Researcher: The nanobody covers a patch of strands and loops, including the C-terminal tail, on the molybdopterin synthase sulfur carrier subunit from Bacillales.

The target sequence is: MIRVLYFAGLRDLTGKPEEIIDRREWTVQGFMDWAKATYPEFGDKTVFVAINEEYARPDDVIQAGDTVAMIPPVSGG

The starting nanobody is: QLQLVESGGGLVQAGGSMRLSCAASKNLGPFSVGWHRQAPGKQRELVAKIEGDSTDYADSVKGRFTISRDNTKNTVYLQMNSLKVEDTAVYYCAADDYYFKRSYWGQGTQVTVSS

Folding the sequences together gives this model.
């Protein structure tokens, strides 16, 4: 099981603050592709992924028990 | 986890220009990035900040300094024009992570403005 957290405006795009996904292993890129296919409103928006509060690269692997955060770019004040 | 390395400092005559670079080990998009400076015997002060497309400047540098970002190079710049002796300081790059409440700092680069 992988826990996914959606931050800021991404909660509105998905309609939820978090979800649990029944997977044991996933590349960050594979997760990103799944998210964009599942929630088309992501479109081409830039989104960053963190695994257990560490920002990750596309080749990094999400493991069962991980918490994965989706984070939008910081908006200017 | 995020490493910041400043470069571009050195000696410059008053009225001159200098560009500082802050190279990051990871994409700076999630971060609010700022330049700070500390002159001898003074408190460290924020000079310029970039957050998304928004920039902000200390009054003492407005119109003379420009902060910019190149996300393809994970680098933030500070262009310093019309330099004054009062601009002499160690300049530090800092990145703030709003979502995970962490801050990262470089080691600093010395800027010395001679009259």
């Amino acid at each position: 099981m992988i826990r996914v957290l959606y931050f800021a405006g991404l909660r509105d795009l998905t309609g939820k603050p978090e979800e649990i996904i029944d997977r044991r292993e996933w590349t960050v890129q594979g997760f990103m592709d799944w998210a964009k296919a599942t929630y088309p409103e992501f479109g081409d928006k830039t989104v960053f992924v963190a695994i257990n509060e560490e920002y990750a690269r596309p080749d990094d692997v999400i493991q069962a028990g991980d918490t994965v955060a989706m984070i939008p770019p910081v908006s200017g004040g | 986890q995020l490493q910041l390395v400043e470069s571009g400092g050195g000696l410059v005559q008053a009225g001159g220009s200098m560009r500082l670079s802050c190279a990051a080990s990871k994409n700076l998009g999630p971060f609010s990035v700022g330049w700070h400076r500390q002159a001898p015997g003074k408190q460290r002060e924020l000079v310029a900040k970039i957050e998304g497309d928004s920039t902000d400047y200390a009054d003492s540098v407005k119109g003379r300094f420009t902060i910019s970002r190149d996300n393809t190079k994970n680098t933030v710049y500070l262009q310093m024009n019309s330099l004054k002796v009062e601009d002499t300081a160690v300049y530090y790059c800092a990145a703030d992570d709003y979502y995970f409440k962490r801050s990262y700092w470089g080691q600093g680069t010395q800027v010395t403005v001679s009259s």

Modeller: Numbering runs sequentially along each chain, with no antibody scheme. All structures and binding effects here are computed, and none has been tested experimentally.

Researcher: What does Tyr99→Ile + Phe100→Val do in the binder's CDR3?

Modeller: Tyr99 rests against target Phe7, Ala8 and Ile71, and Phe100 against target Ala50, Glu53, Tyr55 and Ile71. Computed binding goes down sharply, and no reliable binding position emerges. Smaller branched side chains probably cannot cover this largely hydrophobic patch, though the two effects are not separated.

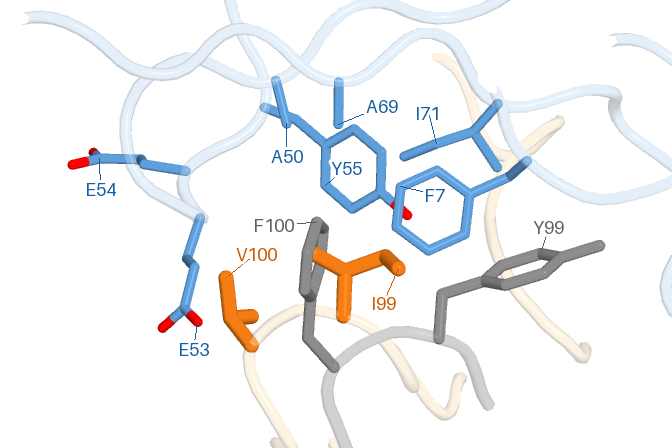
Tyr99→Ile + Phe100→Val is shown with old side chains in gray, new ones in orange, and target residues including Phe7, Tyr55 and Ile71 in blue. Each close-up shows one of several predicted models, with close polar atoms joined by dashes; the text goes by what most predictions agree on, which may be fewer bonds.

Researcher: And Asp97→Asn + Phe100→Ser?

Modeller: Asp97, also in CDR3, touches and hydrogen-bonds to target Tyr55, which Phe100 contacts too. Predicted affinity is far lower, and the binder's placement becomes uncertain. Losing the charge, the ring or both could be responsible.

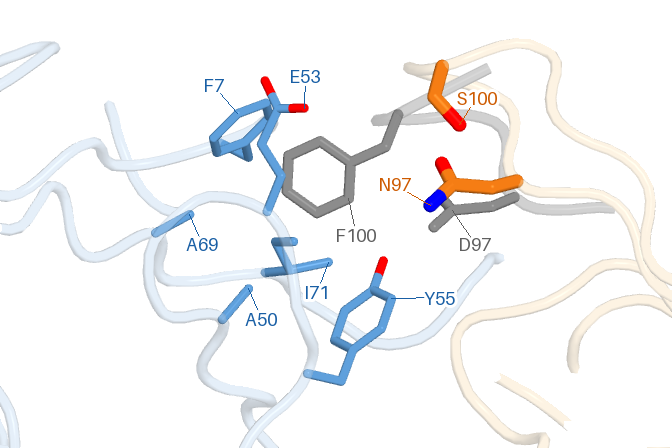
Asp97→Asn + Phe100→Ser is overlaid on the parent's pose near target Phe7, Tyr55 and Ile71.

Researcher: What about Phe100→Tyr alone?

Modeller: This adds a hydroxyl to the ring lying against target Ala50, Glu53, Tyr55 and Ile71. Predicted affinity is essentially unchanged, so the start remains the parent sequence. Tyr100 keeps those contacts and adds target Phe7; binder Tyr98 gains target Val74, while Tyr99 loses target Ala8. Either ring seems to fit.

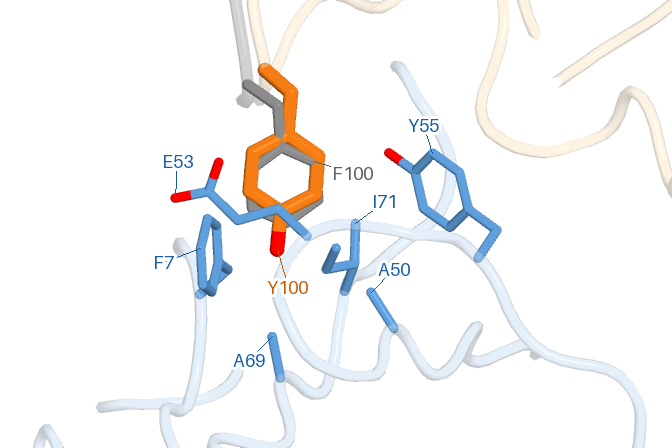
Phe100→Tyr appears among target Phe7, Ala50, Tyr55 and Ile71.

Researcher: How does Phe31→Leu fare?

Modeller: Phe31, in CDR1, leans on target Tyr55. The modelled interface improves, and this design becomes the parent sequence. Leu31 still touches Tyr55, but the binder shifts. Its Lys26 trades a hydrogen bond to the Tyr55 backbone for contact with target Glu54. Its Asn27 leaves target Phe48 for Tyr55 and a hydrogen bond to the Ala56 backbone. The smaller side chain may let CDR1 settle more comfortably.

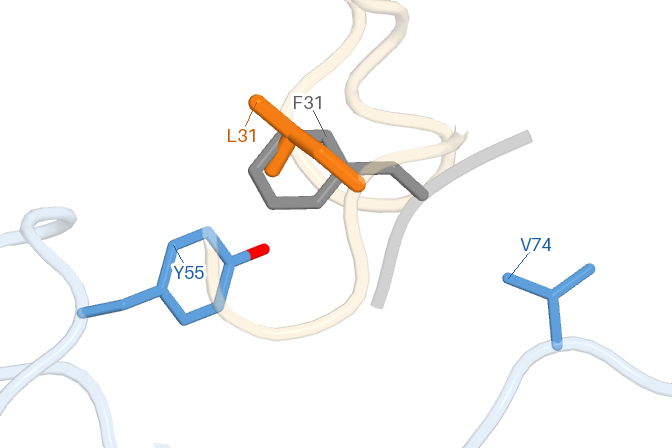
Phe31→Leu is shown beside target Tyr55 and Val74.

Researcher: What happens with Tyr98→Leu?

Modeller: In the parent sequence, this CDR3 tyrosine lies against Val74 in the target's tail. Predicted affinity decreases. Leu98 makes no consistent target contact, perhaps because it lacks the ring's reach.

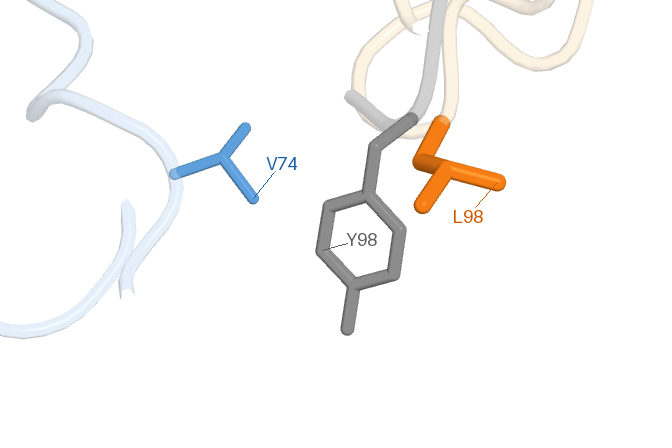
Tyr98→Leu is drawn with target Val74.

Researcher: And Phe100→Val by itself?

Modeller: Phe100 now touches target Phe7, Ala50, Glu53, Tyr55 and Ile71. The mutation is expected to hurt greatly, leaving no dependable bound arrangement. Hydrophobicity alone seems insufficient, as valine is probably too short to span these residues.

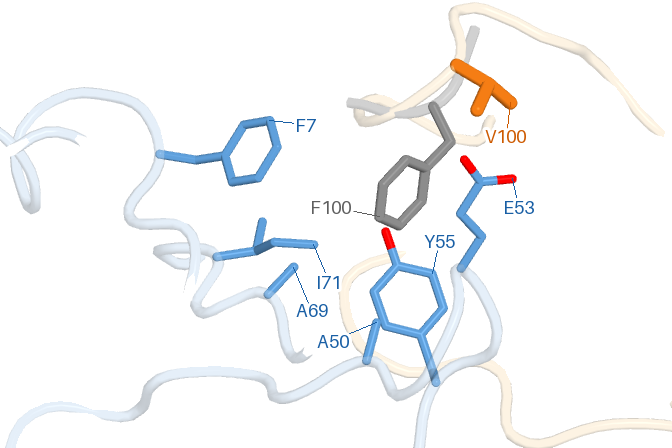
Phe100→Val appears with target Phe7, Ala50, Tyr55 and Ile71.

Researcher: What does Glu51→Leu + Phe100→Tyr give?

Modeller: Glu51, in CDR2, contacts target Val74, while Phe100 occupies the patch just described. Computed binding goes up, and both mutations enter the parent sequence. Both positions keep their partners, and binder Asn27 gains target Arg57. Leucine plausibly suits the nonpolar valine better than a charged glutamate does. Phe100→Tyr made little difference earlier, which points toward Leu51, but that was in another background and Leu51 is not isolated.

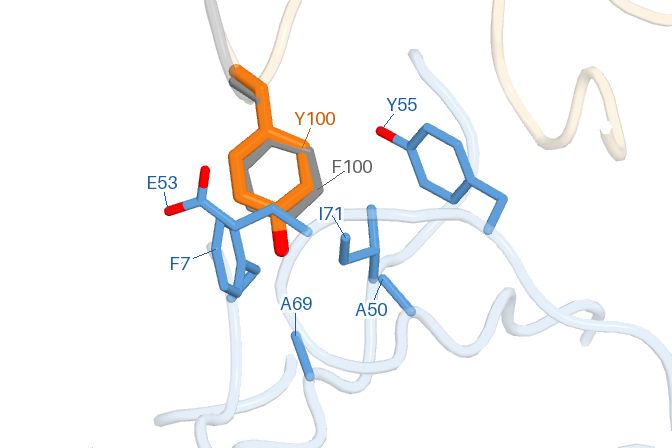
The Phe100→Tyr mutation of this pair is shown among target Phe7, Glu53, Tyr55 and Ile71.

Researcher: How about Asp97→Ile?

Modeller: Asp97 still touches and hydrogen-bonds to target Tyr55. The modelled interface deteriorates severely, and the binder cannot be placed with confidence. Isoleucine's side chain cannot accept a hydrogen bond, suggesting that this polar contact helps anchor CDR3.

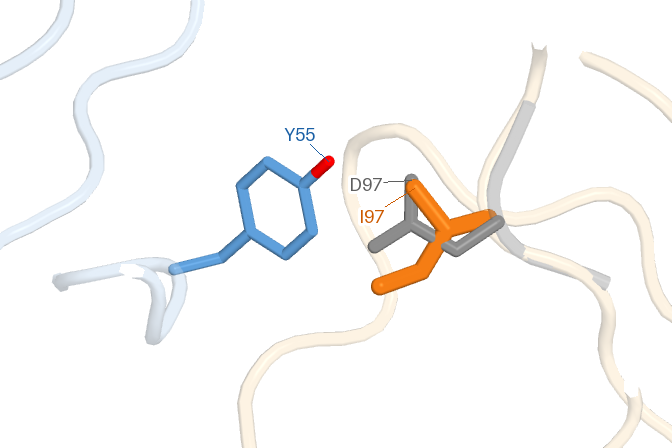
Asp97→Ile is superimposed on the parent's pose beside target Tyr55.

Researcher: And Leu51→Thr + Asp97→Leu?

Modeller: Leu51 sits against target Val74, and Asp97 against target Tyr55. Predicted affinity decreases steeply. Thr51 only grazes Val74, and Leu97 touches target Tyr55 and Ile71 without the hydrogen bond. The binder shifts, breaking the salt bridge from its Lys26 to target Glu54 and the bond from its Asn27 to target Ala56. Extra nonpolar contact apparently cannot offset these losses, and either mutation may contribute.

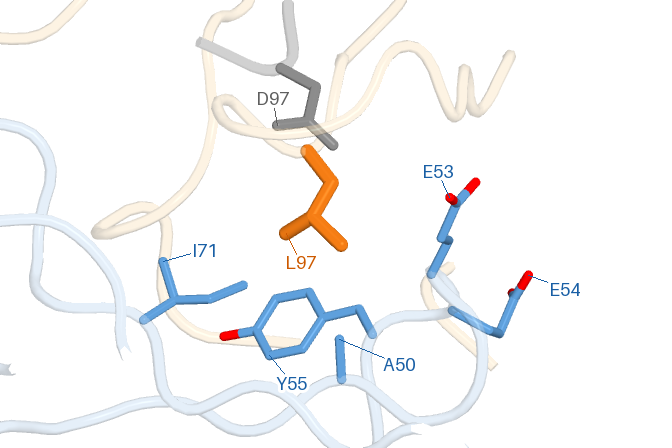
The Asp97→Leu mutation of this pair appears near target Glu53, Tyr55 and Ile71.

Researcher: What comes of Asn27→Val?

Modeller: Asn27, in CDR1, contacts target Tyr55 and Arg57 and hydrogen-bonds to the Ala56 backbone. Predicted affinity is higher, so Val27 joins the parent sequence. It nestles against all three residues without that bond. Valine may fit this loop well while costing less to remove from water than an amide.

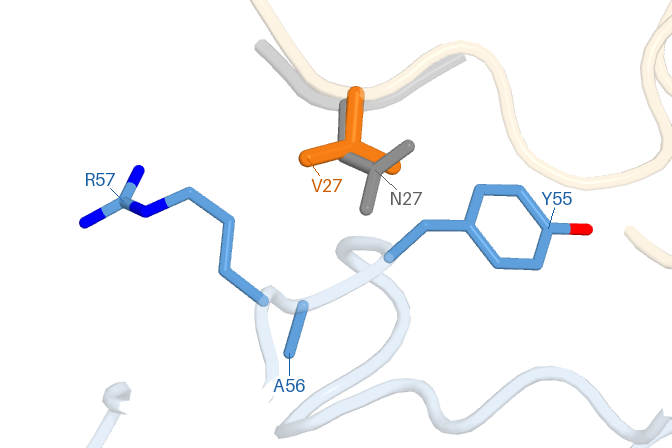
Asn27→Val is shown with target Tyr55, Ala56 and Arg57.

Researcher: What about Tyr100→Leu?

Modeller: Tyr100 covers target Phe7, Ala50, Glu53, Tyr55 and Ile71. Computed binding goes down a long way. Leu100 retains all but Ala50. Nearby, binder Tyr99 loses a hydrogen bond to the backbone of target Pro72, and binder Arg102 exchanges its bond to the backbone of target Glu53 for a salt bridge. A flat ring probably both fills the site and positions its neighbours.

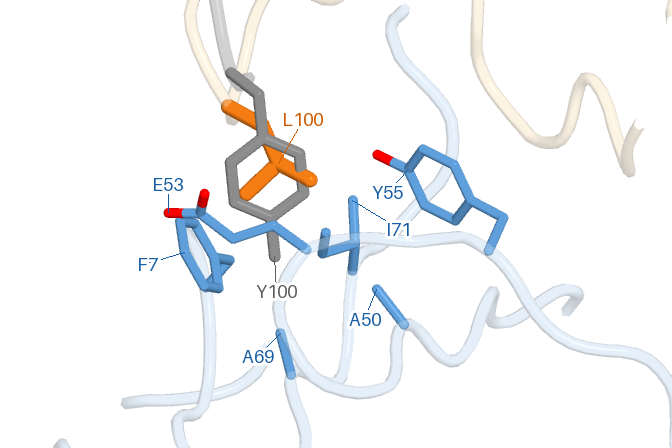
Tyr100→Leu is drawn among target Phe7, Ala50, Glu53 and Tyr55.

Researcher: How does Leu31→Val + Tyr98→Lys compare?

Modeller: Leu31 touches target Tyr55, and Tyr98 target Val74. Together the mutations are expected to hurt. Val31 scarcely reaches Tyr55, while Lys98 still contacts Val74. The cost could come from shortening the first side chain, from putting a charge near a nonpolar residue, or from both.

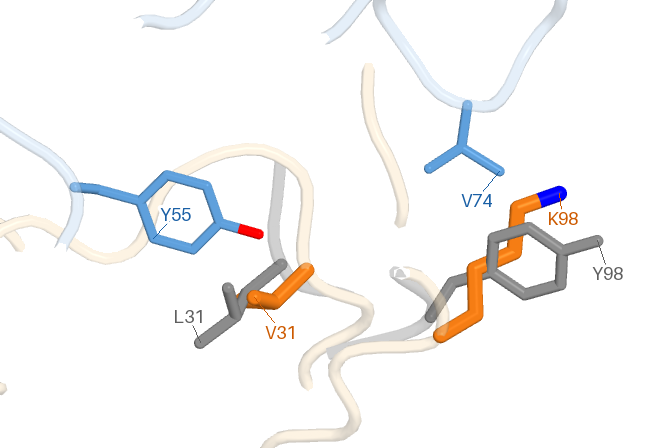
Leu31→Val + Tyr98→Lys appears beside target Tyr55 and Val74.

Researcher: And Pro30→Tyr?

Modeller: Pro30, in CDR1, rests on target Phe48 and Tyr55. Predicted affinity is much lower. Tyr30 keeps Phe48 but leaves Tyr55 for target Pro73 and Val74, hydrogen-bonding to the latter's backbone. Binder Leu51 loses Val74, and binder Tyr100 loses target Ala50 and Tyr55. The bulky ring seems to make its contacts at the expense of others, and proline's rigidity may also matter.

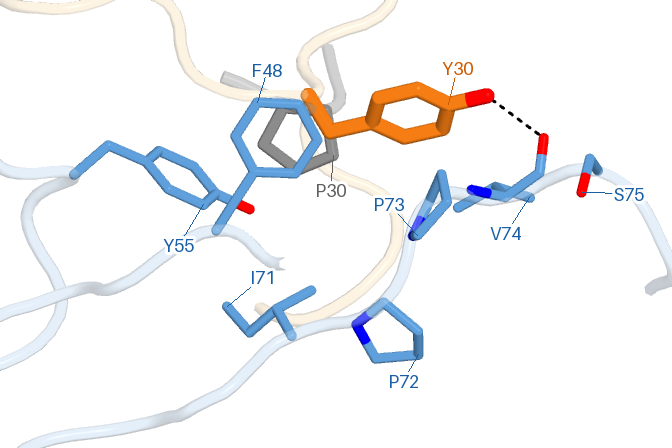
Pro30→Tyr is shown near target Phe48, Tyr55, Pro73 and Val74.

Researcher: What does Tyr98→Ala + Tyr100→Phe do?

Modeller: Tyr98 meets target Val74, and Tyr100 the patch around target Ala50. The modelled interface deteriorates greatly. Ala98 has no lasting contact, and binder Tyr99 loses its bond to target Pro72, although Phe100 keeps the ring's partners and adds target Ala69. The earlier single mutations make position 98 the likelier cause, but this pair cannot settle it.

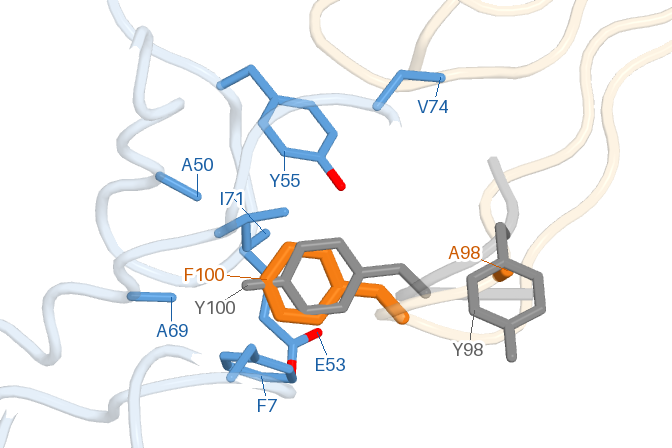
Tyr98→Ala + Tyr100→Phe is drawn with target Ala50, Tyr55, Ala69 and Val74.

Researcher: How does Arg102→Tyr fare?

Modeller: Arg102, in CDR3, hydrogen-bonds to the backbone of target Glu53. Computed binding goes down. Tyr102 also bonds to Glu53, but a neutral ring may suit this acidic loop less well than a flexible, positive side chain.

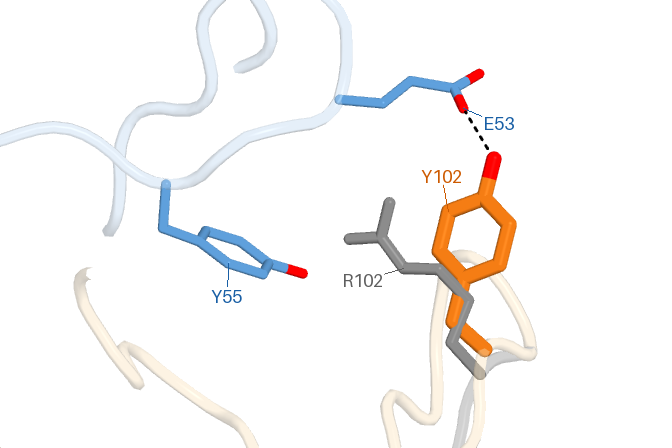
Arg102→Tyr appears beside target Glu53 and Tyr55.

Researcher: And Tyr100→Asn + Arg102→His?

Modeller: Both original residues contact target Glu53, and Tyr100 also covers the adjoining hydrophobic patch. Predicted affinity decreases drastically, with no convincing bound position. That fits the other designs lacking a ring at position 100, though histidine's share is unknown.

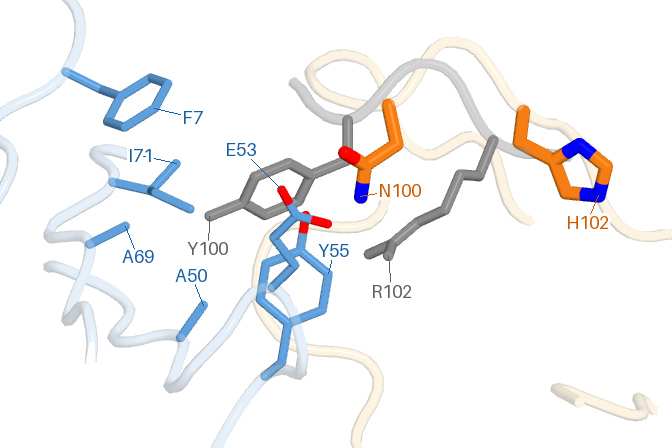
Tyr100→Asn + Arg102→His is shown with target Phe7, Glu53, Tyr55 and Ile71.

Researcher: Which design comes out best overall?

Modeller: It carries Asn27→Val + Phe31→Leu + Glu51→Leu + Phe100→Tyr. Its predicted affinity is far higher than the start's, and its interface is modelled with confidence.

Its sequence is: QLQLVESGGGLVQAGGSMRLSCAASKVLGPLSVGWHRQAPGKQRELVAKILGDSTDYADSVKGRFTISRDNTKNTVYLQMNSLKVEDTAVYYCAADDYYYKRSYWGQGTQVTVSS

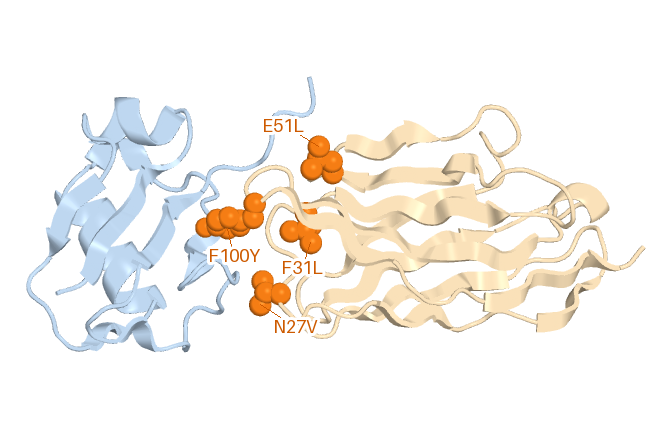
The whole final complex shows the target in pale blue and the binder in pale orange, with side chains that differ from the start as orange spheres.

Researcher: What does this target want from a binder?

Modeller: The predictions favor a CDR3 with tyrosine or phenylalanine at 100, covering target Phe7, Ala50, Tyr55 and Ile71, and with Asp97 hydrogen-bonding to Tyr55. Around these, they favor binder Tyr98 against target Val74 and binder Arg102 beside target Glu53. Binder Tyr99 contacts both the strands and the tail, though its contribution is never isolated.

In CDR1, they favor compact nonpolar residues, Val27, Pro30 and Leu31, around target Tyr55, with binder Lys26 pairing with target Glu54. In CDR2, leucine at 51 probably suits target Val74. They argue against small or aliphatic residues at 100, hydrophobic replacements for Asp97, removing the ring at 98 or the arginine at 102, and a bulky ring at 30.